The target was an HTH rpiR-type domain-containing protein from Hyphomicrobiales, possibly represented here by just one of its domains. Its binding site comprised helical surfaces and adjoining loops, including the C-terminal tail, and the binder was a nanobody of 122 residues. All structures and binding effects were computed rather than measured, and may be mistaken.

Target sequence: MKASEATRRPCDVTELRGMVASRTLRLPKQLEQVARKALARPDLVAFGSARSVATACSVSPTTVTRLATVLGFESFRDLKAFFQQHLRSVRHS

Starting nanobody: QVQLQESGGGLVQAGGSLRLSCAASGTLDSDSVGGWYRQAPGKEREFVATINGGGGTLYADSVKGRFTISRDNAKNTVYLQMNSLKPEDTAVYYCAVLQYDPLDPLGYYPYWGQGTQVTVSS

Backbone model:
Amino acid sequence: MKASEATRRPCDVTELRGMVASRTLRLPKQLEQVARKALARPDLVAFGSARSVATACSVSPTTVTRLATVLGFESFRDLKAFFQQHLRSVRHS
Amino acid sequence: QVQLQESGGGLVQAGGSLRLSCAASGTLDSDSVGGWYRQAPGKEREFVATINGGGGTLYADSVKGRFTISRDNAKNTVYLQMNSLKPEDTAVYYCAVLQYDPLDPLGYYPYWGQGTQVTVSS
Repeated sequence: MKASEATRRPCDVTELRGMVASRTLRLPKQLEQVARKALARPDLVAFGSARSVATACSVSPTTVTRLATVLGFESFRDLKAFFQQHLRSVRHS
Repeated sequence: QVQLQESGGGLVQAGGSLRLSCAASGTLDSDSVGGWYRQAPGKEREFVATINGGGGTLYADSVKGRFTISRDNAKNTVYLQMNSLKPEDTAVYYCAVLQYDPLDPLGYYPYWGQGTQVTVSS
């Protein structure tokens, strides 16, 4: 049983943004670089691949997939779906 | 501030096609996300499609293969080509532009149009 995975995954992009901004989630520099880019540009992840996101962040594709794992996702595909849901849920104001 | 004007809605028979247009006041940033959402009577507004500045697209499962979103940056316009229309596509269709906000690098600011009615008769 992987008990720690259930408590680490943010429930939505707003929670992830707060975790990074408050520095509650402490990441190595390259992972933080990817996380900050993804939060600034959710569309790059939602429409991209591990390779295209890596290119945008000047890191390796392995670094991008490691971020997904560190954040509690099973794969980049799961992380991508997480950002896609953010774009699907835009509220009418 | 961005203002959006939808057009191209109307009455069409099932199986027919319509093309919706969304003209933006001012230049759409290359990193903005254009989108279409719809609201049927008595239902919540639901996602239809989005497109980013690089041409990446995302569709709701219910419209995939039938609807195509596109954008023309020179005309500051987002389009939705709707083919093989069904009565369940009947709704008010709203254009949205999610504008990148450089003062808040963690978010986009959504601008909405007023909506255009699409009615698909059986």

Residues were numbered sequentially along each chain, not by an antibody scheme. In the starting model, the nanobody's CDR1 and CDR3 loops met target residues A40 to D43, with CDR3 also reaching R17 and V90. CDR2 lay against target D43, F47, Q84 and R88, while framework residues held the stretch from L87 to H92. Each trial was made on the best design so far, called the current lead, and compared with it.

## Trial 1: L98F

L98F was predicted to make the nanobody a looser binder than the starting design. L98, in CDR3, had rested against target V90, whereas the phenylalanine variant could not be placed reliably on the target. A rigid aromatic ring may have been a poor fit for the space that leucine occupied, and leucine was retained.

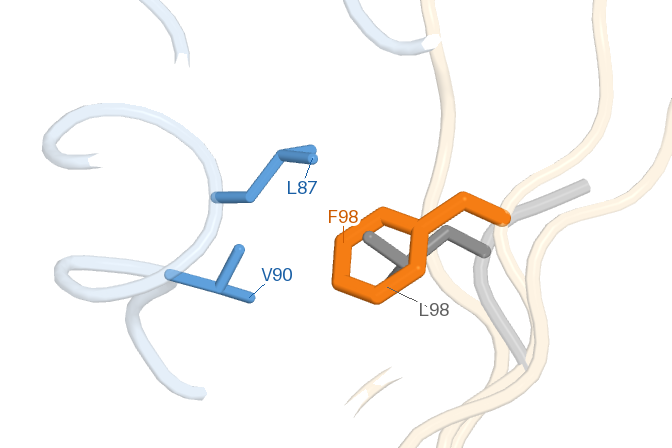
L98F is shown with the old side chain in gray, the new one in orange, and target L87 and V90 in blue. The close-ups each come from a single predicted structure, whose polar contacts are dashed; the text goes by what most predictions agree on, which may be fewer bonds.

## Trial 2: Y108F

The Y108F variant's affinity was estimated to be close to that of the current lead. Y108, in CDR3, had hydrogen-bonded to target R41 and D43 and lain against P42. Phenylalanine lost those bonds but packed against A40, R41 and P42, while the backbone of binder D31 gained a hydrogen bond to R41. The tyrosine hydroxyl therefore seemed dispensable, or readily compensated. The mutation was not adopted.

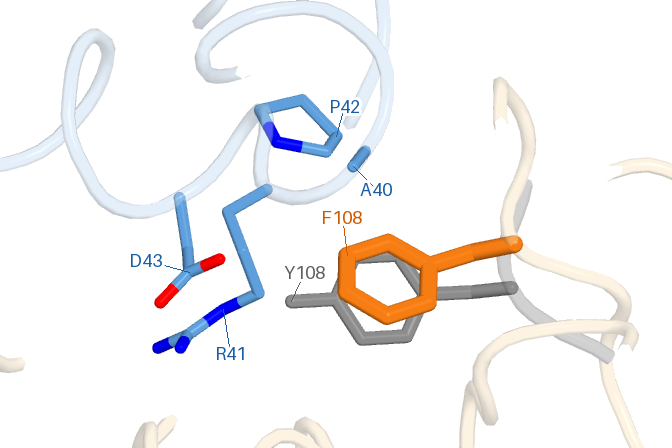
Y108F is shown beside target A40, R41, P42 and D43.

## Trial 3: T50R

T50R was expected to leave the nanobody less able to bind. T50, in CDR2, had only grazed target F47, and no dependable binding mode emerged with arginine. A light contact need not imply spare room, and a long, charged side chain may have been hard to accommodate beside the aromatic ring. Threonine stayed.

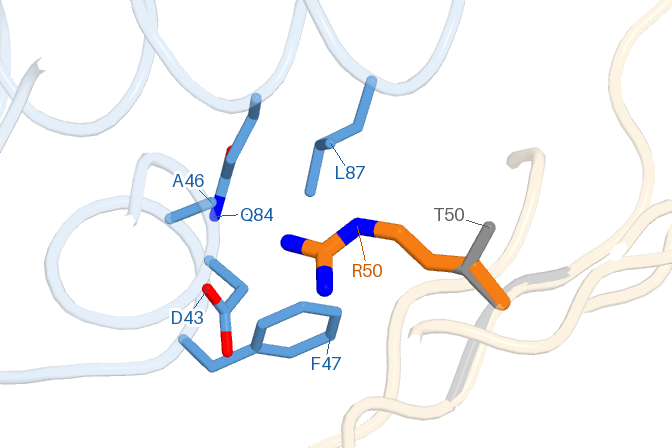
T50R is laid onto the earlier design's pose, near target D43, F47, Q84 and L87.

## Trial 4: V33G/L98I

For V33G/L98I, the prediction was a large impairment of binding. V33, in CDR1, had packed against target D43, and binder L98 against target V90; the variant's placement was uncertain. Glycine removed a side chain and could have loosened the loop, while isoleucine moved a branch closer to the backbone. Either might have been responsible, and both were discarded.

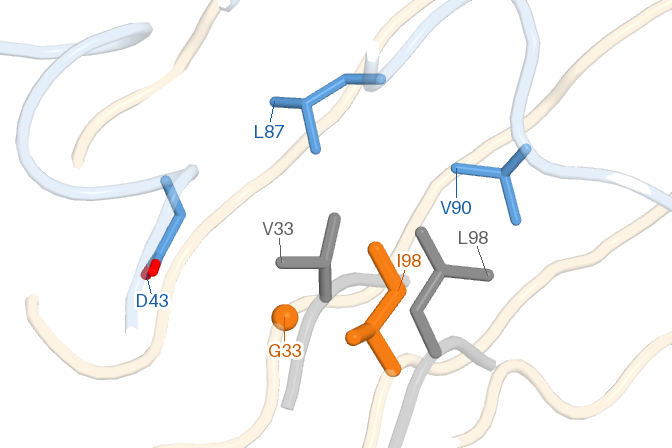
V33G/L98I is shown with target D43, L87 and V90.

## Trial 5: L98F/L106Y

With L98F/L106Y, modelled binding was severely compromised. In the current lead's CDR3, L98 touched target V90, while L106 lay against target R17 and hydrogen-bonded to it through the backbone. The variant yielded no trustworthy complex. Because the loss exceeded that from L98F alone, the bulky tyrosine may have added a penalty of its own. Neither mutation was kept.

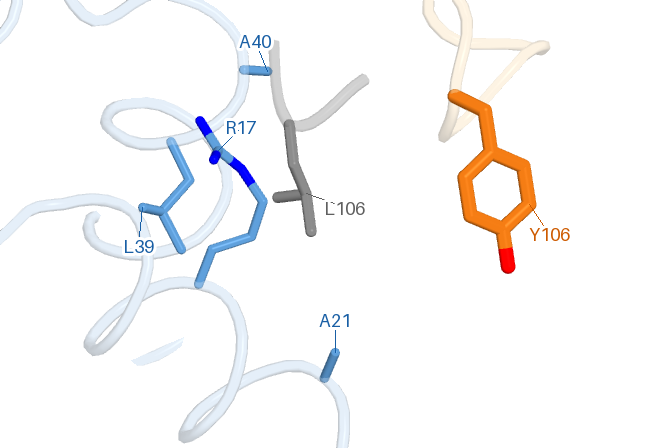
L106Y is superimposed on the earlier design's pose, beside target R17, A21, L39 and A40.

## Trial 6: N52T/L106S

N52T/L106S was predicted to make a much looser binder. N52, in CDR2, had hydrogen-bonded to target D43 and packed against D43 and F47, while binder L106 had engaged target R17. Threonine may have lacked the reach for the hydrogen bond, and serine offered little nonpolar surface. With no reliable structure for the variant, these remained conjectures, and the pair was dropped.

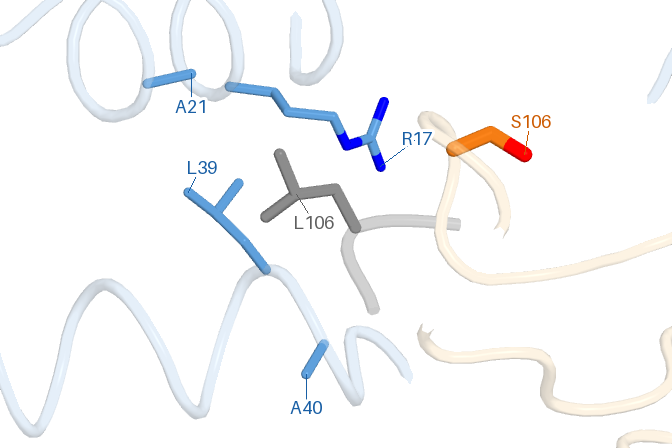
L106S is laid onto the earlier design's pose, with target R17, A21, L39 and A40.

## Trial 7: N52R/L58W

The affinity of N52R/L58W was estimated to be far lower than that of the current lead. Both original CDR2 residues had touched target F47, with N52 also bonding to target D43 and L58 reaching target Q84 and R88. The variant found no convincing orientation. Two enlarged side chains may have crowded this patch, despite arginine's potential attraction to D43. The current lead was unchanged.

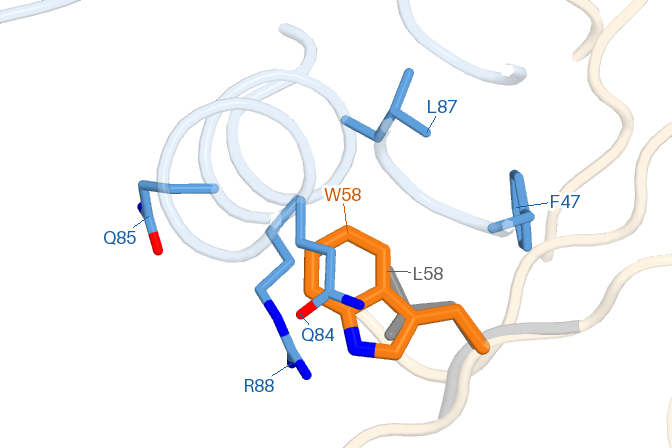
L58W is overlaid on the earlier design's pose, near target F47, Q84, L87 and R88.

## Trial 8: Y108T

Y108T was expected to leave the nanobody far better able to bind. Threonine gave up the tyrosine's hydrogen bonds to target R41 and D43 but kept the contact with P42. Elsewhere in CDR3, D104 gained a salt bridge to target R17, and L106 lost its backbone hydrogen bond to that arginine.

Since removing only the hydroxyl in Y108F had made little difference, the benefit plausibly came from replacing the large ring with a compact group, which could have let the loop settle differently. Y108T was carried forward.

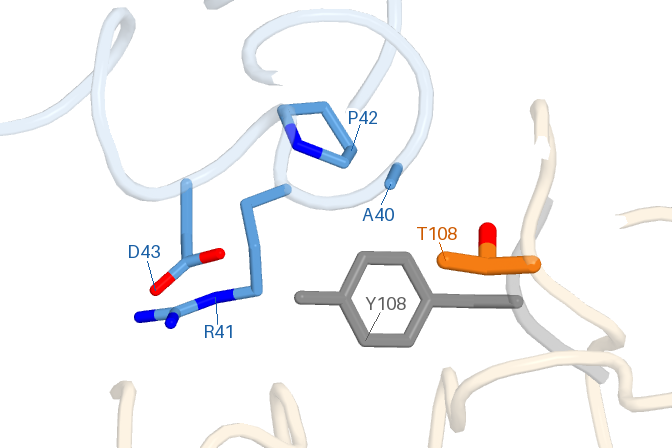
Y108T is shown beside target A40, R41, P42 and D43.

## Trial 9: D31W

For D31W, the computed result was an improvement in binding. In the current lead, D31 of CDR1 both packed against target R41 and formed a salt bridge with it. Tryptophan preserved only the packing. Its broad ring was a reasonable partner for the flat guanidinium group and aliphatic stem of arginine, and may have been worth more than an ion pair competing with water. D31W joined Y108T in the current lead.

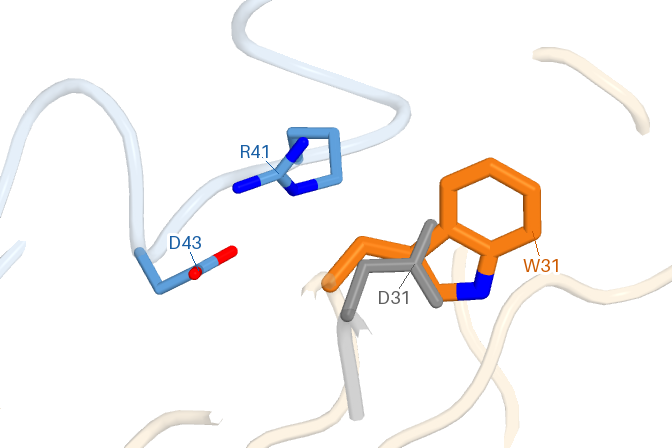
D31W is shown with target R41 and D43.

## Trial 10: D104R

With D104R, predicted binding was compromised. The CDR3 aspartate had formed a salt bridge with target R17, whereas arginine made no lasting contact with the target. Either the lost attraction or the introduction of a like charge near R17 could have explained the result, and this trial alone could not separate them. Aspartate was retained.

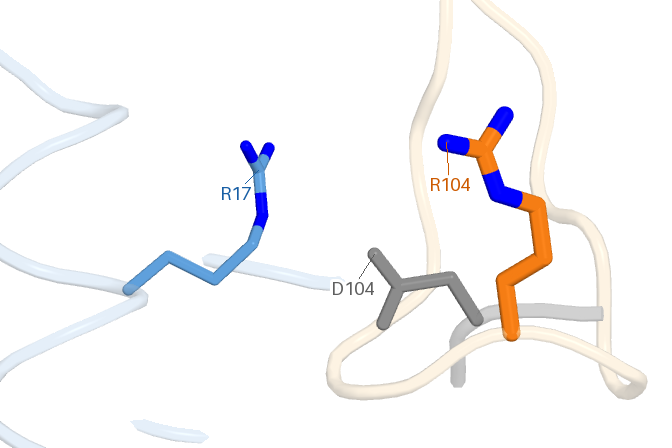
D104R is shown with target R17.

## Trial 11: L98F/G107M

L98F/G107M was predicted to loosen binding greatly. F98 touched target L87 as well as V90, the leucine's partner. Farther along CDR3, G107 had brushed target R17 and L39, and methionine brushed only R17. Binder L106 gained packing against target L39, and binder T108 a hydrogen bond to the backbone of target A40, but the salt bridge from binder D104 to R17 disappeared.

These contacts did not readily explain so large a loss. L98F had already been unfavorable alone, and replacing glycine may also have strained the loop. Both mutations were set aside.

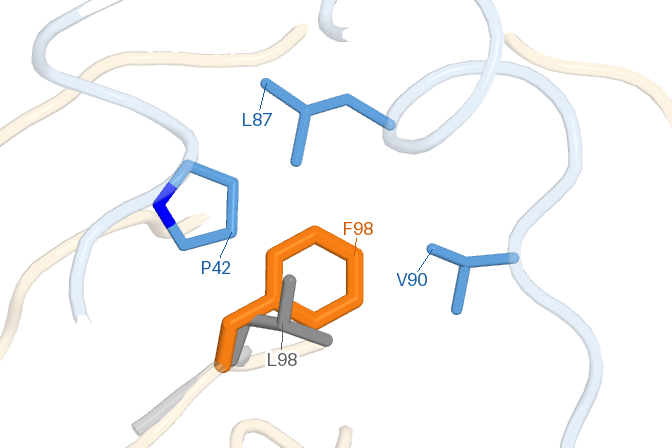
L98F is shown among target P42, L87 and V90.

## Trial 12: Y100R/L106I

The affinity of Y100R/L106I was estimated to be higher than that of the current lead. Y100, in CDR3, no longer held a persistent target contact by this stage, and arginine made none either. L106 had packed against target R17, A21 and R36, and isoleucine extended that footprint to V20 and L39.

A closer fit to these nonpolar helical residues was the visible explanation, but an effect of R100 on charge or loop shape could not be excluded. The two mutations were carried forward together.

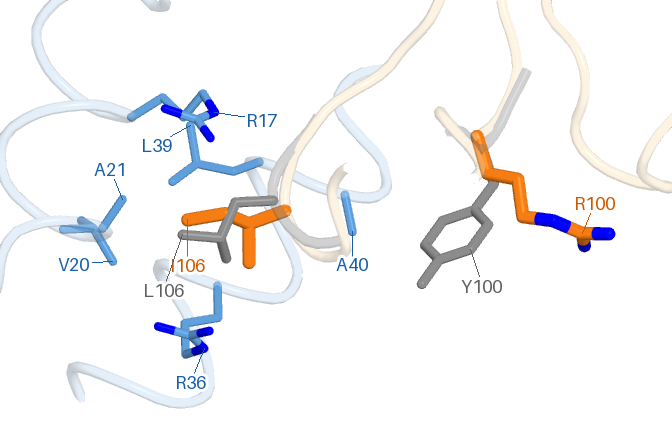
Y100R/L106I is shown with target R17, V20, A21, R36, L39 and A40.

## Trial 13: W31D/L58I

W31D/L58I was expected to leave the nanobody less able to bind. Binder W31 had by now come to rest on both target R41 and D43; aspartate restored the salt bridge to R41 but did not touch D43. Binder I58 kept the leucine's contacts with target F47 and Q84, and binder R100 came close to the like charge of target K37.

The outcome agreed with the earlier preference for tryptophan at position 31, although L58I may have contributed. Neither mutation was adopted.

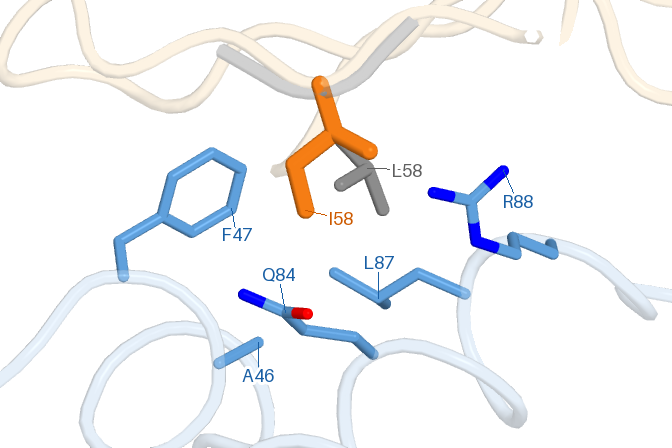
L58I is shown near target F47, Q84, L87 and R88.

## Trial 14: P110E

For P110E, the prediction was an impairment of binding. P110, in CDR3, had lain against V90 and S93 of the target's tail, whereas glutamate only skimmed H92. Binder I106 gained a backbone hydrogen bond to target R17, but binder W31 lost target D43 and binder D104 lost its salt bridge. These scattered changes suggested that proline helped to shape the loop as well as supplying nonpolar contact. It was kept.

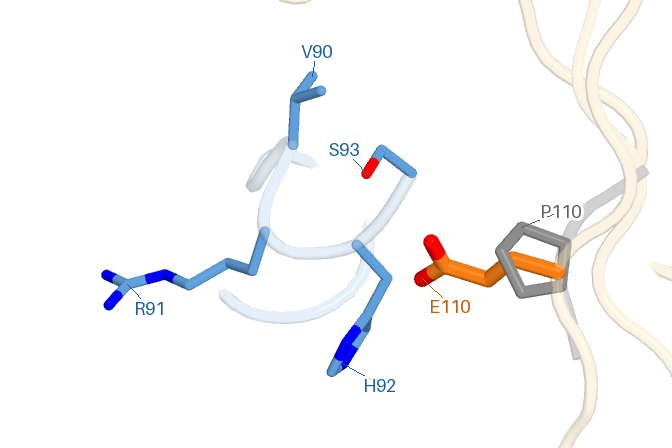
P110E is shown beside target V90, R91, H92 and S93.

## Trial 15: L58D/T108D

With L58D/T108D, modelled binding was badly compromised. The nanobody adopted a different pose, in which D58 had no stable contact to replace the leucine's packing against target F47 and Q84. Binder residue 108 left target P42 for Q84, where it packed and made a backbone hydrogen bond, and it formed a salt bridge with target R88. These new polar contacts apparently did not make up for the original arrangement, and the pair was rejected.

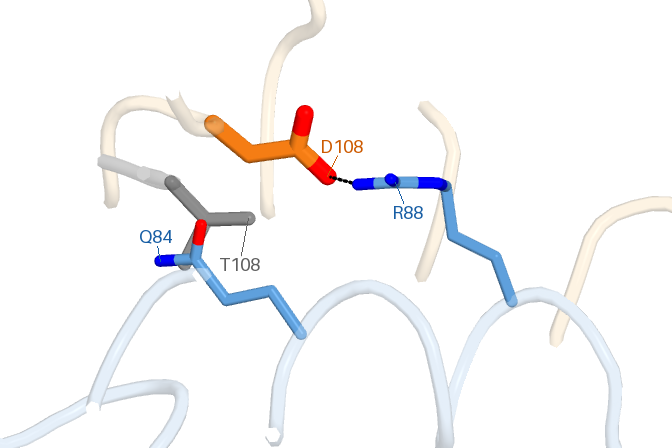
T108D is shown with target Q84 and R88, with the old binder laid onto the new pose.

## Trial 16: L58D

L58D alone was predicted to make a far looser binder. Leucine had covered target F47 and Q84, and the aspartate variant had no well-defined placement. A carboxylate was probably costly to strip of water beside a phenyl ring. This mutation could thus have accounted for the preceding loss, leaving the effect of T108D unresolved. Leucine remained.

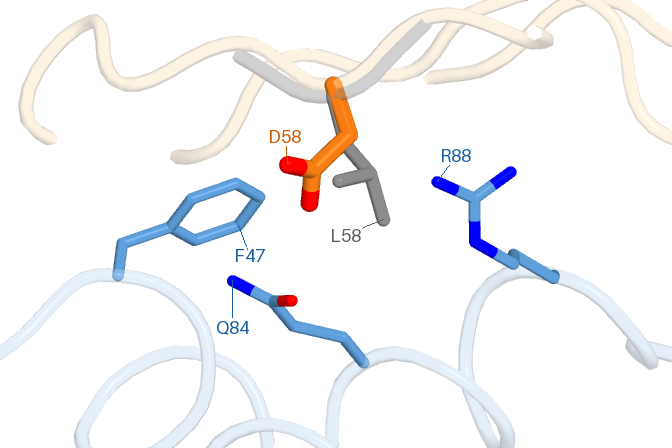
L58D is laid onto the earlier design's pose, beside target F47, Q84 and R88.

## Trial 17: D104S

The D104S variant's affinity was estimated to be about that of the current lead. Serine lost the salt bridge to target R17 and found no regular partner, while the backbone of binder I106 gained a hydrogen bond to R17. The bridge thus appeared replaceable, suggesting that D104R had suffered mainly from the arginine's charge or bulk. D104S was not carried forward.

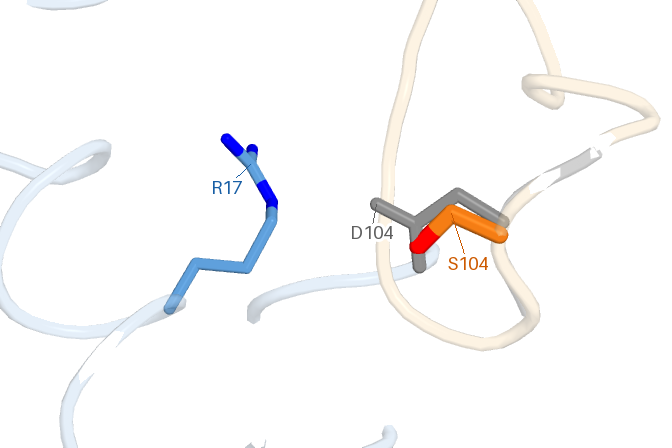
D104S is shown with target R17.

## Trial 18: L98N

L98N was expected to leave the nanobody much less able to bind. In the current lead, L98 made only glancing contact with target P42, L87 and V90, yet the asparagine variant could not be positioned with confidence. Such light contacts hardly explained the size of the loss. Leucine may have filled a nonpolar space or supported CDR3 in a way that a polar amide could not, and it was retained.

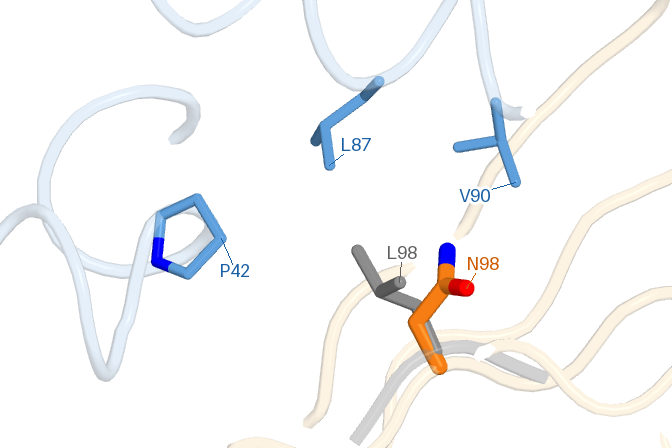
L98N is superimposed on the earlier design's pose, among target P42, L87 and V90.

## The resulting design

The best design was that of trial 12, which carried D31W/Y100R/L106I/Y108T. It was predicted to bind far better than the starting nanobody, and its interface was modelled with confidence.

Final sequence: QVQLQESGGGLVQAGGSLRLSCAASGTLDSWSVGGWYRQAPGKEREFVATINGGGGTLYADSVKGRFTISRDNAKNTVYLQMNSLKPEDTAVYYCAVLQRDPLDPIGTYPYWGQGTQVTVSS

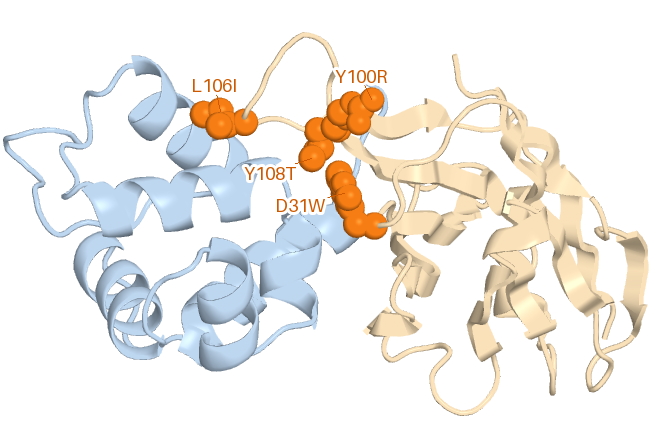
The whole final complex is shown with the target in pale blue, the binder in pale orange, and side chains that differ from the start as orange spheres.

## What the target asked of a binder

The predictions favored well-fitted packing over the preservation of every polar bond. The clearest preferences were for compact threonine at binder position 108, against target P42, and for tryptophan at 31, against target R41. Isoleucine at 106, spread over the target patch around V20, A21 and L39, was favored in combination with binder R100. Leucine was preferred at 58, against target F47, and at 98, near target V90, as was proline at 110 against the tail. Position 104 accepted either aspartate or serine.

Binder V33 and N52 held target D43, though neither was mutated alone. The nanobody's framework residues Y37, F47 and W112 engaged the target between L87 and H92 and were never varied.

The predictions argued against an aromatic ring or a polar amide at 98, acidic side chains at 58 and 110, and arginine at 50 or 104. They also disfavored enlarging 52 and 58 together, and keeping a large ring at 108 where threonine could sit.